Designing a minibinder against a Bradyrhizobium DUF4325 protein

The surface in question belongs to a DUF4325 domain-containing protein from Bradyrhizobium. It combines loops rich in glycine and proline with helical stretches that carry both polar and hydrophobic side chains. A 68-residue minibinder covers it with two helices.

Target sequence: MTTVIDIGRDFSRTPGGRLISDGPFSGQLFRDRTLAPALKDAVARGEKVTVVLDGPRGYLSSFLEEAFGGLVRFRVFDQKQLSGALEIVARDPFYEPYKRLALRYISEAKPSAIAAG

Starting binder: SELTETEKDQLAYYSKYFRQDLRELIKAFADEPPDEAKALAYRPFADIMRENYGFTDEQIEFMLALMQ

Structure prediction before any mutation:
């Protein structure tokens, strides 16, 4: 069974900046409220989470880095767990650069030297 | 619609804070001609500033000018 998170329908049509302190619909909020809990459940069950990027007017790179790279930076999951449990979808070509950024942020992320917290 | 000094300070804060976002987005759209890449990077920034923060087009243009 696969959980589907449609960002435009389930979160915001105008995703915001990096942190909750920056304003509404931040990458931190999306990661902590929606993405990480869904992934935790999926990993526990050997299932997947699909994140659909289509719908919003666009994304800031800091939103994508915090939401996706932050999973690794804060030691929520490692890249191996994410490759098995997370699928990022861009159906319209307009969203393909955002998918590429999200995947790059996961692949390049380094766990924080200070424990995630 | 003249910007006060307090407004300029607030706008300068957001410009500084989001400058790297625009740089990364321009690079992400590098397959497009430069003017199109900038437009595609500026659009989500402008939409977010307008919709989430309530800034006017004049305020958004001021922020974008500071990022040059």
């Amino acid at each position: 069974m696969t959980t589907v998170i449609d960002i435009g329908r389930d979160f915001s049509r105008t995703p915001g900046g990096r942190l909750i302190s920056d304003g509404p619909f931040s990458g931190q909020l999306f990661r902590d409220r929606t993405l990480a809990p869904a992934l935790k459940d999926a990993v526990a069950r050997g299932e997947k989470v699909t994140v659909v990027l289509d719908g919003p007017r666009g994304y800031l790179s800091s939103f994508l880095e915090e939401a996706f790279g932050g999973l690794v930076r804060f030691r929520v999951f490692d890249q191996k767990q994410l490759s098995g449990a997370l699928e990022i979808v861009a159906r319209d070509p307009f969203y393909e650069p955002y998918k590429r950024l999200a995947l790059r942020y996961i692949s390049e992320a380094k766990p924080s030297a200070i424990a995630a917290g | 619609s003249e910007l006060t000094e307090t407004e300029k300070d607030q706008l300068a804060y957001y410009s500084k804070y989001f400058r790297q976002d625009l740089r990364e987005l321009i690079k992400a759209f590098a397959d497009e001609p430069p003017d199109e890449a900038k437009a595609l990077a500026y659009r989500p920034f402008a939409d977010i500033m307008r919709e989430n923060y309530g800034f006017t087009d004049e305020q958004i243009e001021f922020m974008l000018a500071l990022m040059q």

Nothing here comes from a binding experiment; every structure and outcome is computed. Each trial alters the running best, which at first is the starting binder.

1. Phe45, in the binder's second helix, only grazes the target's Leu60. If Phe45Trp goes in, is the complex more or less stable? It is predicted to be about equally stable. The larger ring rests against Leu60, but the binder's Leu25 loses hold of that same residue, so gains and losses may cancel. Phe45 stays.

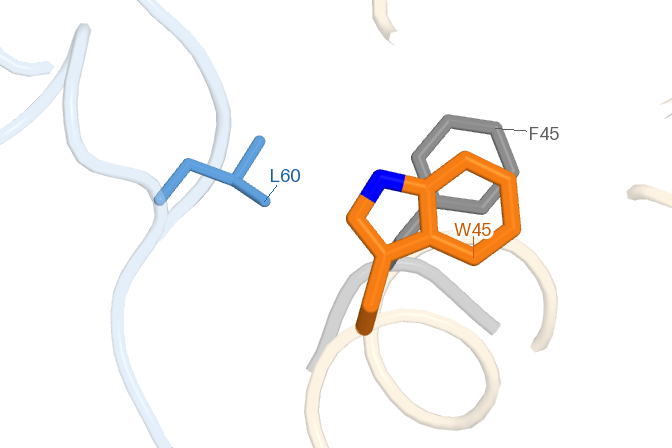
Phe45Trp beside target Leu60, with the old side chain gray, the new one orange and the target's residues blue. In every panel, a dashed line is a polar contact in that particular model; only those that persist from model to model count as bonds in the text.

2. Phe29, in the binder's first helix, lies against the target's Pro97 and Tyr98. Is Phe29Ile a gain, a loss or a wash? A predicted loss. Isoleucine keeps Pro97 but not Tyr98, which suggests that this hydrophobic patch needs the reach of a ring. Phe29 remains.

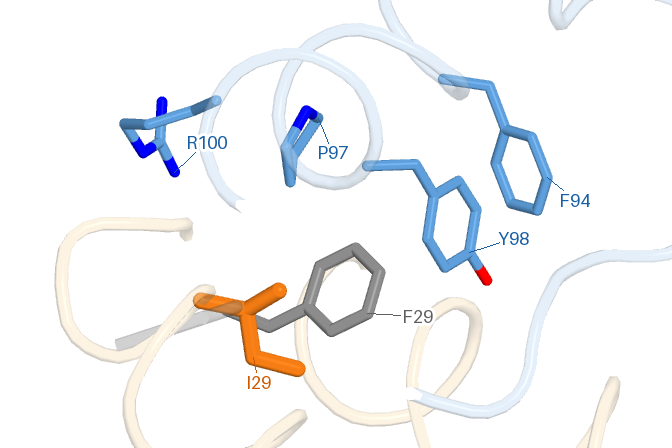
Phe29Ile with target Phe94, Pro97 and Tyr98.

3. Tyr53, in the binder's second helix, hydrogen-bonds to the backbone of target Asp22 and touches both that residue and Gly23. Should the Tyr53Ile variant bind worse than the running best? Yes, it is predicted to, and is dropped. Isoleucine finds no steady contact, probably because it is shorter and has no hydroxyl to offer the backbone.

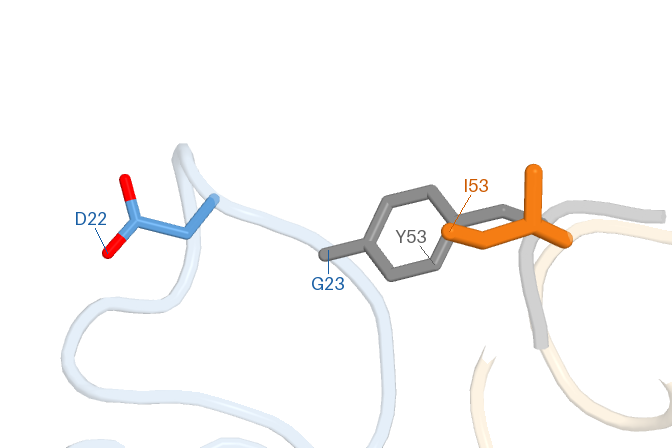
Tyr53Ile with target Asp22 and Gly23.

4. In the binder's first helix, Asp21 hydrogen-bonds to target Ser61 and Ser62, while Leu25 touches target Leu60 and Tyr98. Is this a worse binder after Asp21Arg and Leu25Phe? Yes, far worse in the prediction, and both are discarded. The variant cannot be placed reliably on the target, so its contacts are unknown. A long cation may spoil the serine bonds, or the ring may crowd the interface; the pair leaves this open.

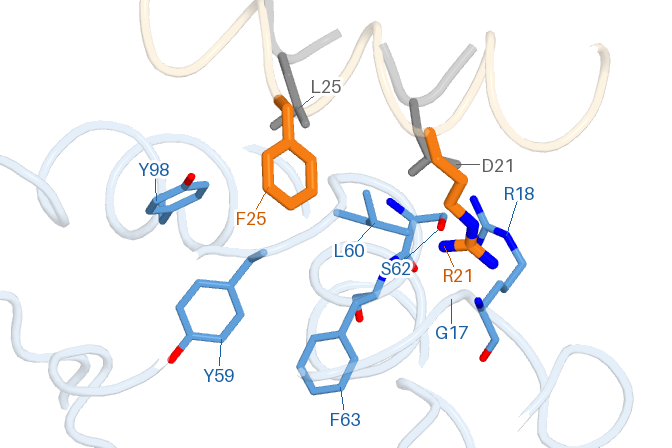
Asp21Arg and Leu25Phe overlaid on the earlier design's pose, near target Leu60, Ser62 and Tyr98.

5. Ala28, in the binder's first helix, touches target Leu101. What happens to binding with Ala28Trp? It is predicted to deteriorate, so the swap is left behind. Tryptophan reaches target Leu101 and Arg104, while binder Glu24 loses its contact with target Ser61 and its salt bridge to Arg104. The bulky ring may be displacing its neighbor.

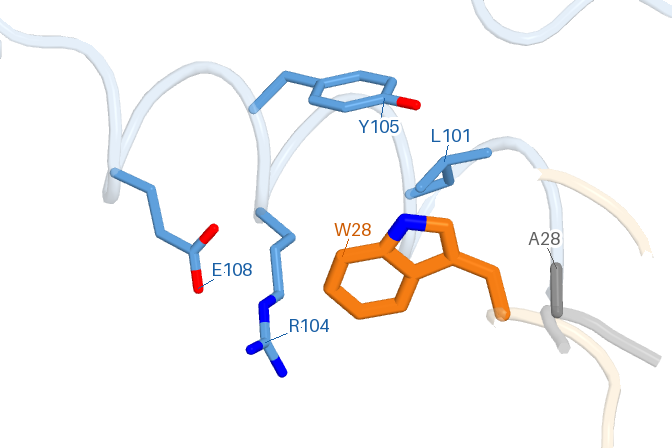
Ala28Trp with target Leu101, Arg104 and Tyr105.

6. Binder Glu24, a turn away from Ala28, meets target Ser61 and Arg104, and the alanine meets only Leu101. Do Glu24Asp and Ala28Leu improve binding, or are they a liability? They improve predicted binding, and both enter the running best. Aspartate gives up the salt bridge but hydrogen-bonds to Ser61, and leucine spans target Pro97, Tyr98 and Leu101. Leucine plausibly fills this hydrophobic patch without tryptophan's bulk, though neither swap can claim the credit alone.

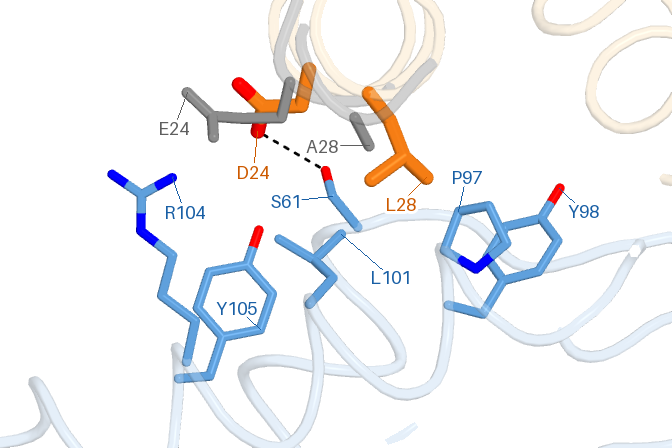
Glu24Asp and Ala28Leu with target Ser61, Pro97, Tyr98, Leu101 and Arg104.

7. Asn52, in the binder's second helix, hydrogen-bonds to the side chain and backbone of target Thr14 and touches target Pro24. Would Asn52Asp make the complex more or less stable? About equally stable, as modelled, so Asn52 stays. Aspartate lacks the amide donor and loses the backbone bond, but it keeps the other contacts and nestles against Thr14, which may compensate.

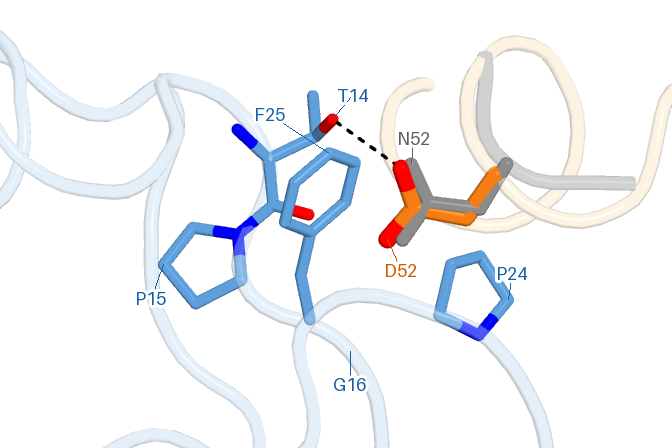
Asn52Asp with target Thr14 and Pro24.

8. Binder Leu28 covers the patch around target Tyr98, and binder Asn52 holds target Thr14. Gain, loss or wash for Leu28Phe with Asn52Phe? A large predicted loss, and neither is kept. No trustworthy bound arrangement emerges. Phenylalanine cannot supply asparagine's hydrogen bonds, and either ring might be too big, but the blame cannot be divided.

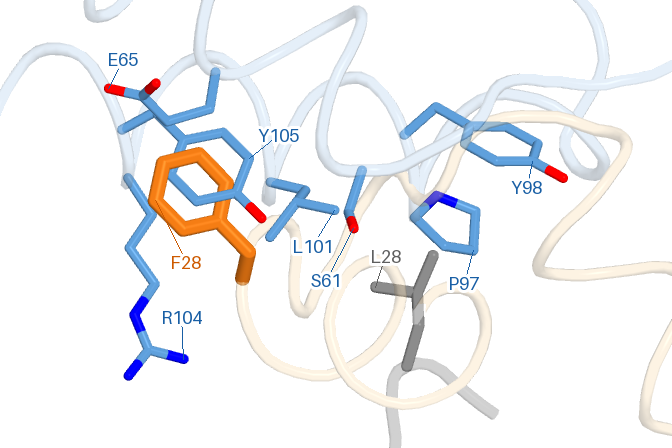
Leu28Phe overlaid on the earlier design's pose, near target Pro97, Tyr98 and Leu101.

9. In the binder's second helix, Pro44 touches target Gly58 and Glu51 touches target Thr14. Should we expect weaker binding with Pro44Phe and Glu51Asp? Yes, the variant is predicted to trail the running best and is set aside. The ring covers target Arg57, Gly58 and Tyr59, and aspartate adds a salt bridge to Arg57. Yet binder Leu28, Phe29 and Asn52 each lose a contact, so the new interactions may come at the price of shifting the binder.

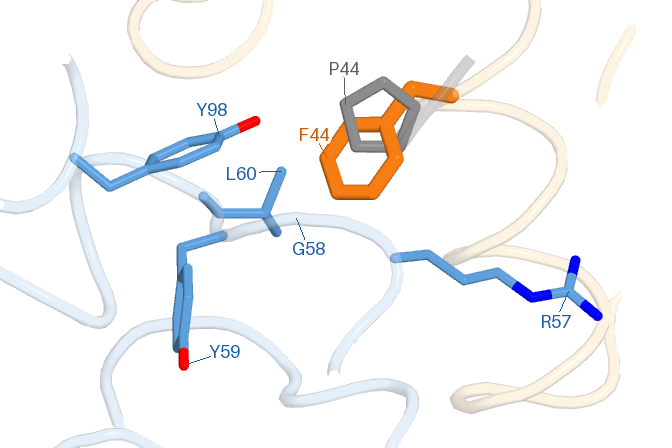
Pro44Phe with target Arg57, Gly58 and Tyr59.

10. Binder Pro44 therefore still sits on target Gly58. Is the binder worse after Pro44Val? No, it is predicted to bind better, and valine joins the running best. It touches the same glycine, while binder Leu25 gains target Tyr98 and binder Phe29 trades target Pro97 for Phe94. The local contact does not explain the gain; perhaps a compact replacement for proline lets the helix settle without the bulk of phenylalanine.

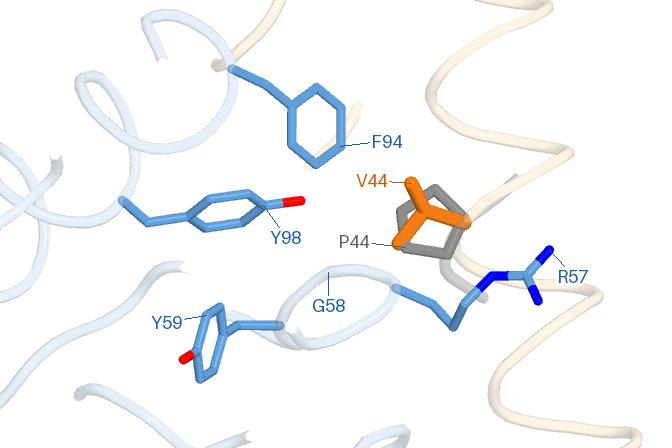
Pro44Val with target Gly58, Phe94 and Tyr98.

11. Phe18, in the binder's first helix, leans on target Leu60. What happens when the binder carries Phe18Tyr? Predicted binding stays level, and Phe18 is retained. Tyrosine makes the same contact, so the ring seems to do the work and the hydroxyl to add little.

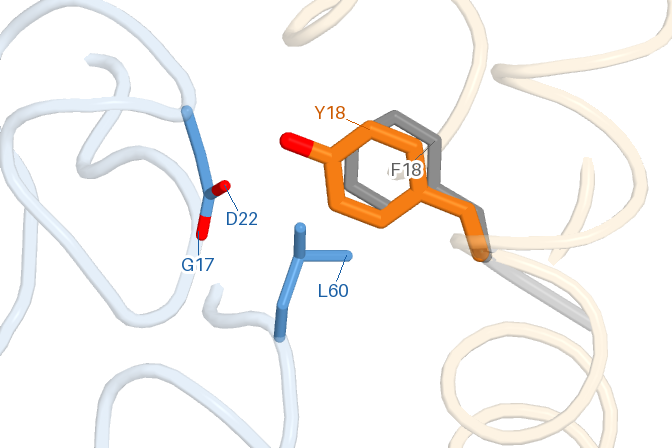
Phe18Tyr with target Gly17, Asp22 and Leu60.

12. Next door, binder Tyr17 touches target Asp22 and hydrogen-bonds to it. Does Tyr17Leu help, or is it a liability? It improves computed binding and is carried forward. Leucine touches Asp22 without the hydrogen bond, and binder Tyr53 gains contact with target Gly23. That bond may be worth little in competition with water, while leucine generally suits a helix well.

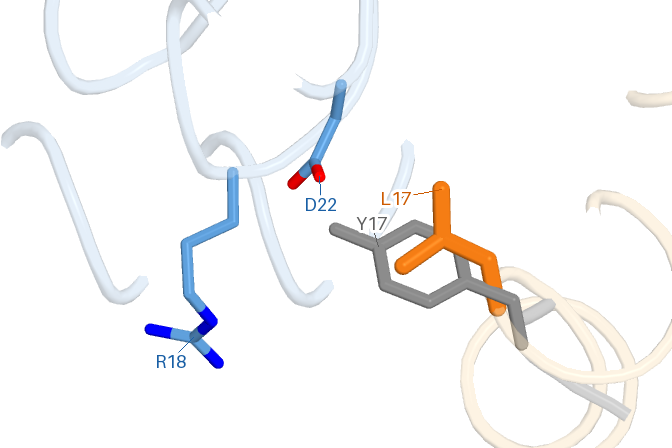
Tyr17Leu with target Arg18 and Asp22.

13. Binder Asn52 still makes both bonds to target Thr14. If Asn52Asp goes into this newer running best, is the complex more or less stable? Again the prediction is about equal, and asparagine stays. Aspartate once more exchanges the backbone bond for packing on Thr14, apparently an even trade.

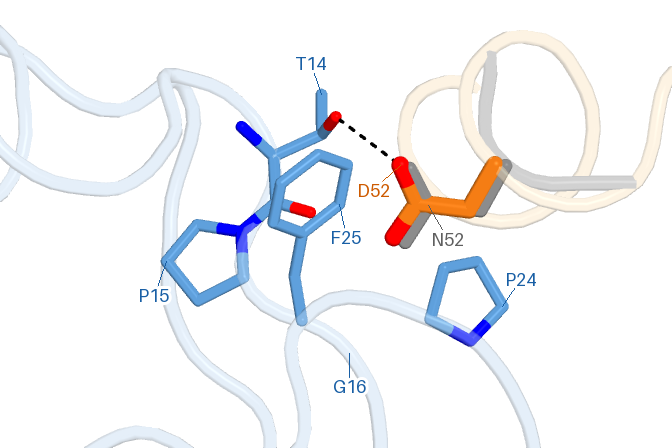
Asn52Asp with target Thr14, Pro15 and Pro24.

14. With binder Asn52 holding target Thr14 and Pro24, is the longer amide of Asn52Gln a gain, a loss or a wash? A computed loss, so it is not adopted. Glutamine keeps those contacts and adds target Phe25, but binder Tyr53 leaves target Gly23 and moves its backbone bond from target Asp22 to Gly17. The extra length probably disturbs this neighbor.

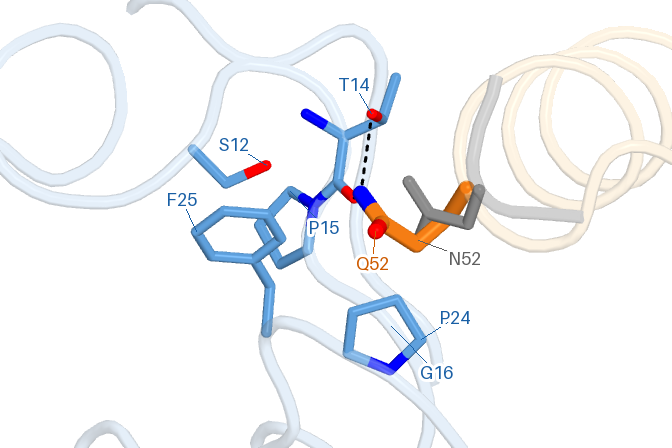
Asn52Gln with target Thr14, Pro24 and Phe25.

15. Asp47, in the binder's second helix, forms a salt bridge with target Arg57. Should Asp47Glu bind worse than the running best? No, it is expected to bind about the same, and Asp47 remains. Glutamate touches Arg57 without the bridge, suggesting that this charge pair contributes little.

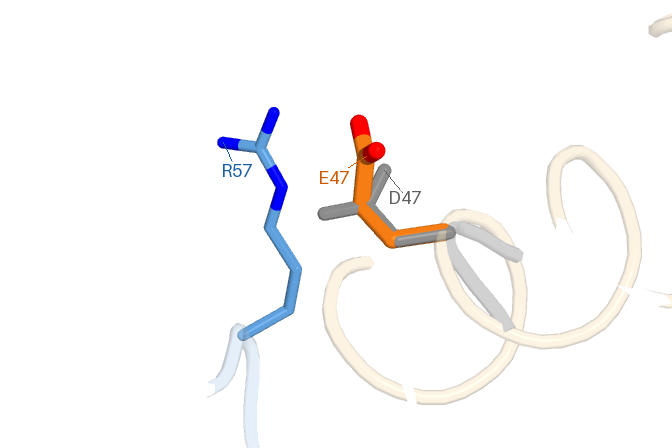
Asp47Glu with target Arg57.

16. Gln20, in the binder's first helix, just brushes target Ser61. Is the binder worse after Gln20Ser? No, modelled binding is about the same, and the running best is unchanged. Serine is similarly marginal, so this position probably lies at the rim of the interface.

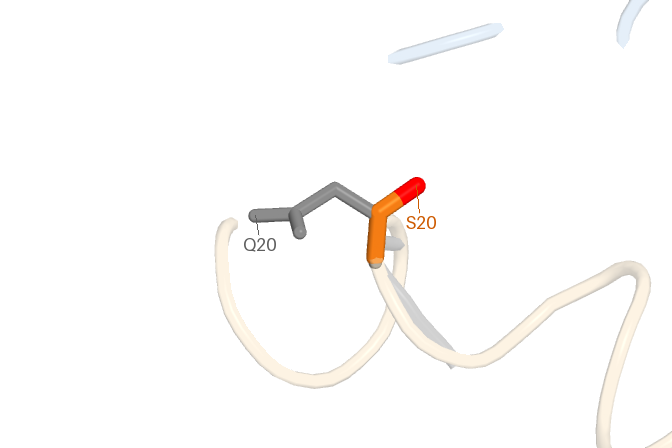
Gln20Ser, with no target residue near enough to be drawn.

17. Binder Leu17 touches target Asp22, while binder Tyr53 bonds to that residue's backbone and lies over target Gly23 and Pro24. What happens with Leu17Pro and Tyr53Asn? Binding is predicted to deteriorate, and neither is kept. Proline has no lasting contact, and asparagine keeps the bond but loses the packing. Proline may distort the first helix, where Asp21 loses a bond to target Ser61, but the missing ring could matter as much.

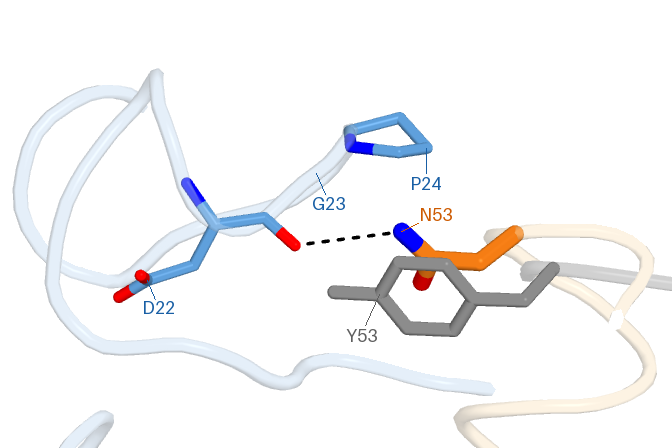
Tyr53Asn with target Asp22, Gly23 and Pro24.

The best design overall comes from trial 12 and carries Tyr17Leu, Glu24Asp, Ala28Leu and Pro44Val. It is predicted to bind far better than the starting binder, with a confidently modelled interface.

Final binder: SELTETEKDQLAYYSKLFRQDLRDLIKLFADEPPDEAKALAYRVFADIMRENYGFTDEQIEFMLALMQ

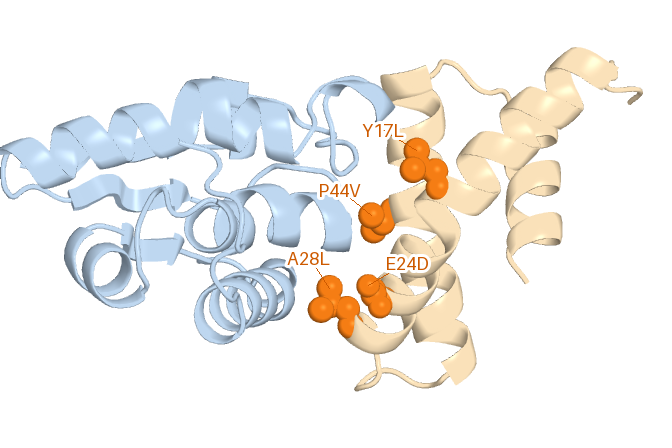
The final complex, with the target pale blue, the binder pale orange and the side chains that differ from the start as orange spheres.

So what does this target want? On the binder's first helix, the predictions favor short acids, with Asp21 bonding to target Ser61 and Ser62 and Asp24 to Ser61, although neither position is varied alone. Around them they favor hydrophobic side chains: leucine at 17, a ring at 18 against target Leu60, and leucines at 25 and 28 with phenylalanine at 29 over target Phe94, Pro97, Tyr98 and Leu101.

On the second helix, they favor compact valine at 44 against target Gly58, asparagine or aspartate at 52 for target Thr14, and tyrosine at 53 for both a backbone bond and packing along target Asp22 to Pro24. Binder positions 20, 45 and 47 tolerate the swaps tried.

The predictions disfavor tryptophan at 28, glutamine at 52 and isoleucine at 29 or 53. Judging only from paired swaps, they also caution against proline at 17, arginine at 21 and phenylalanine at 25, 28, 44 or 52. On this surface, a larger side chain that adds contacts seems to bring no predicted benefit when other binder residues lose theirs.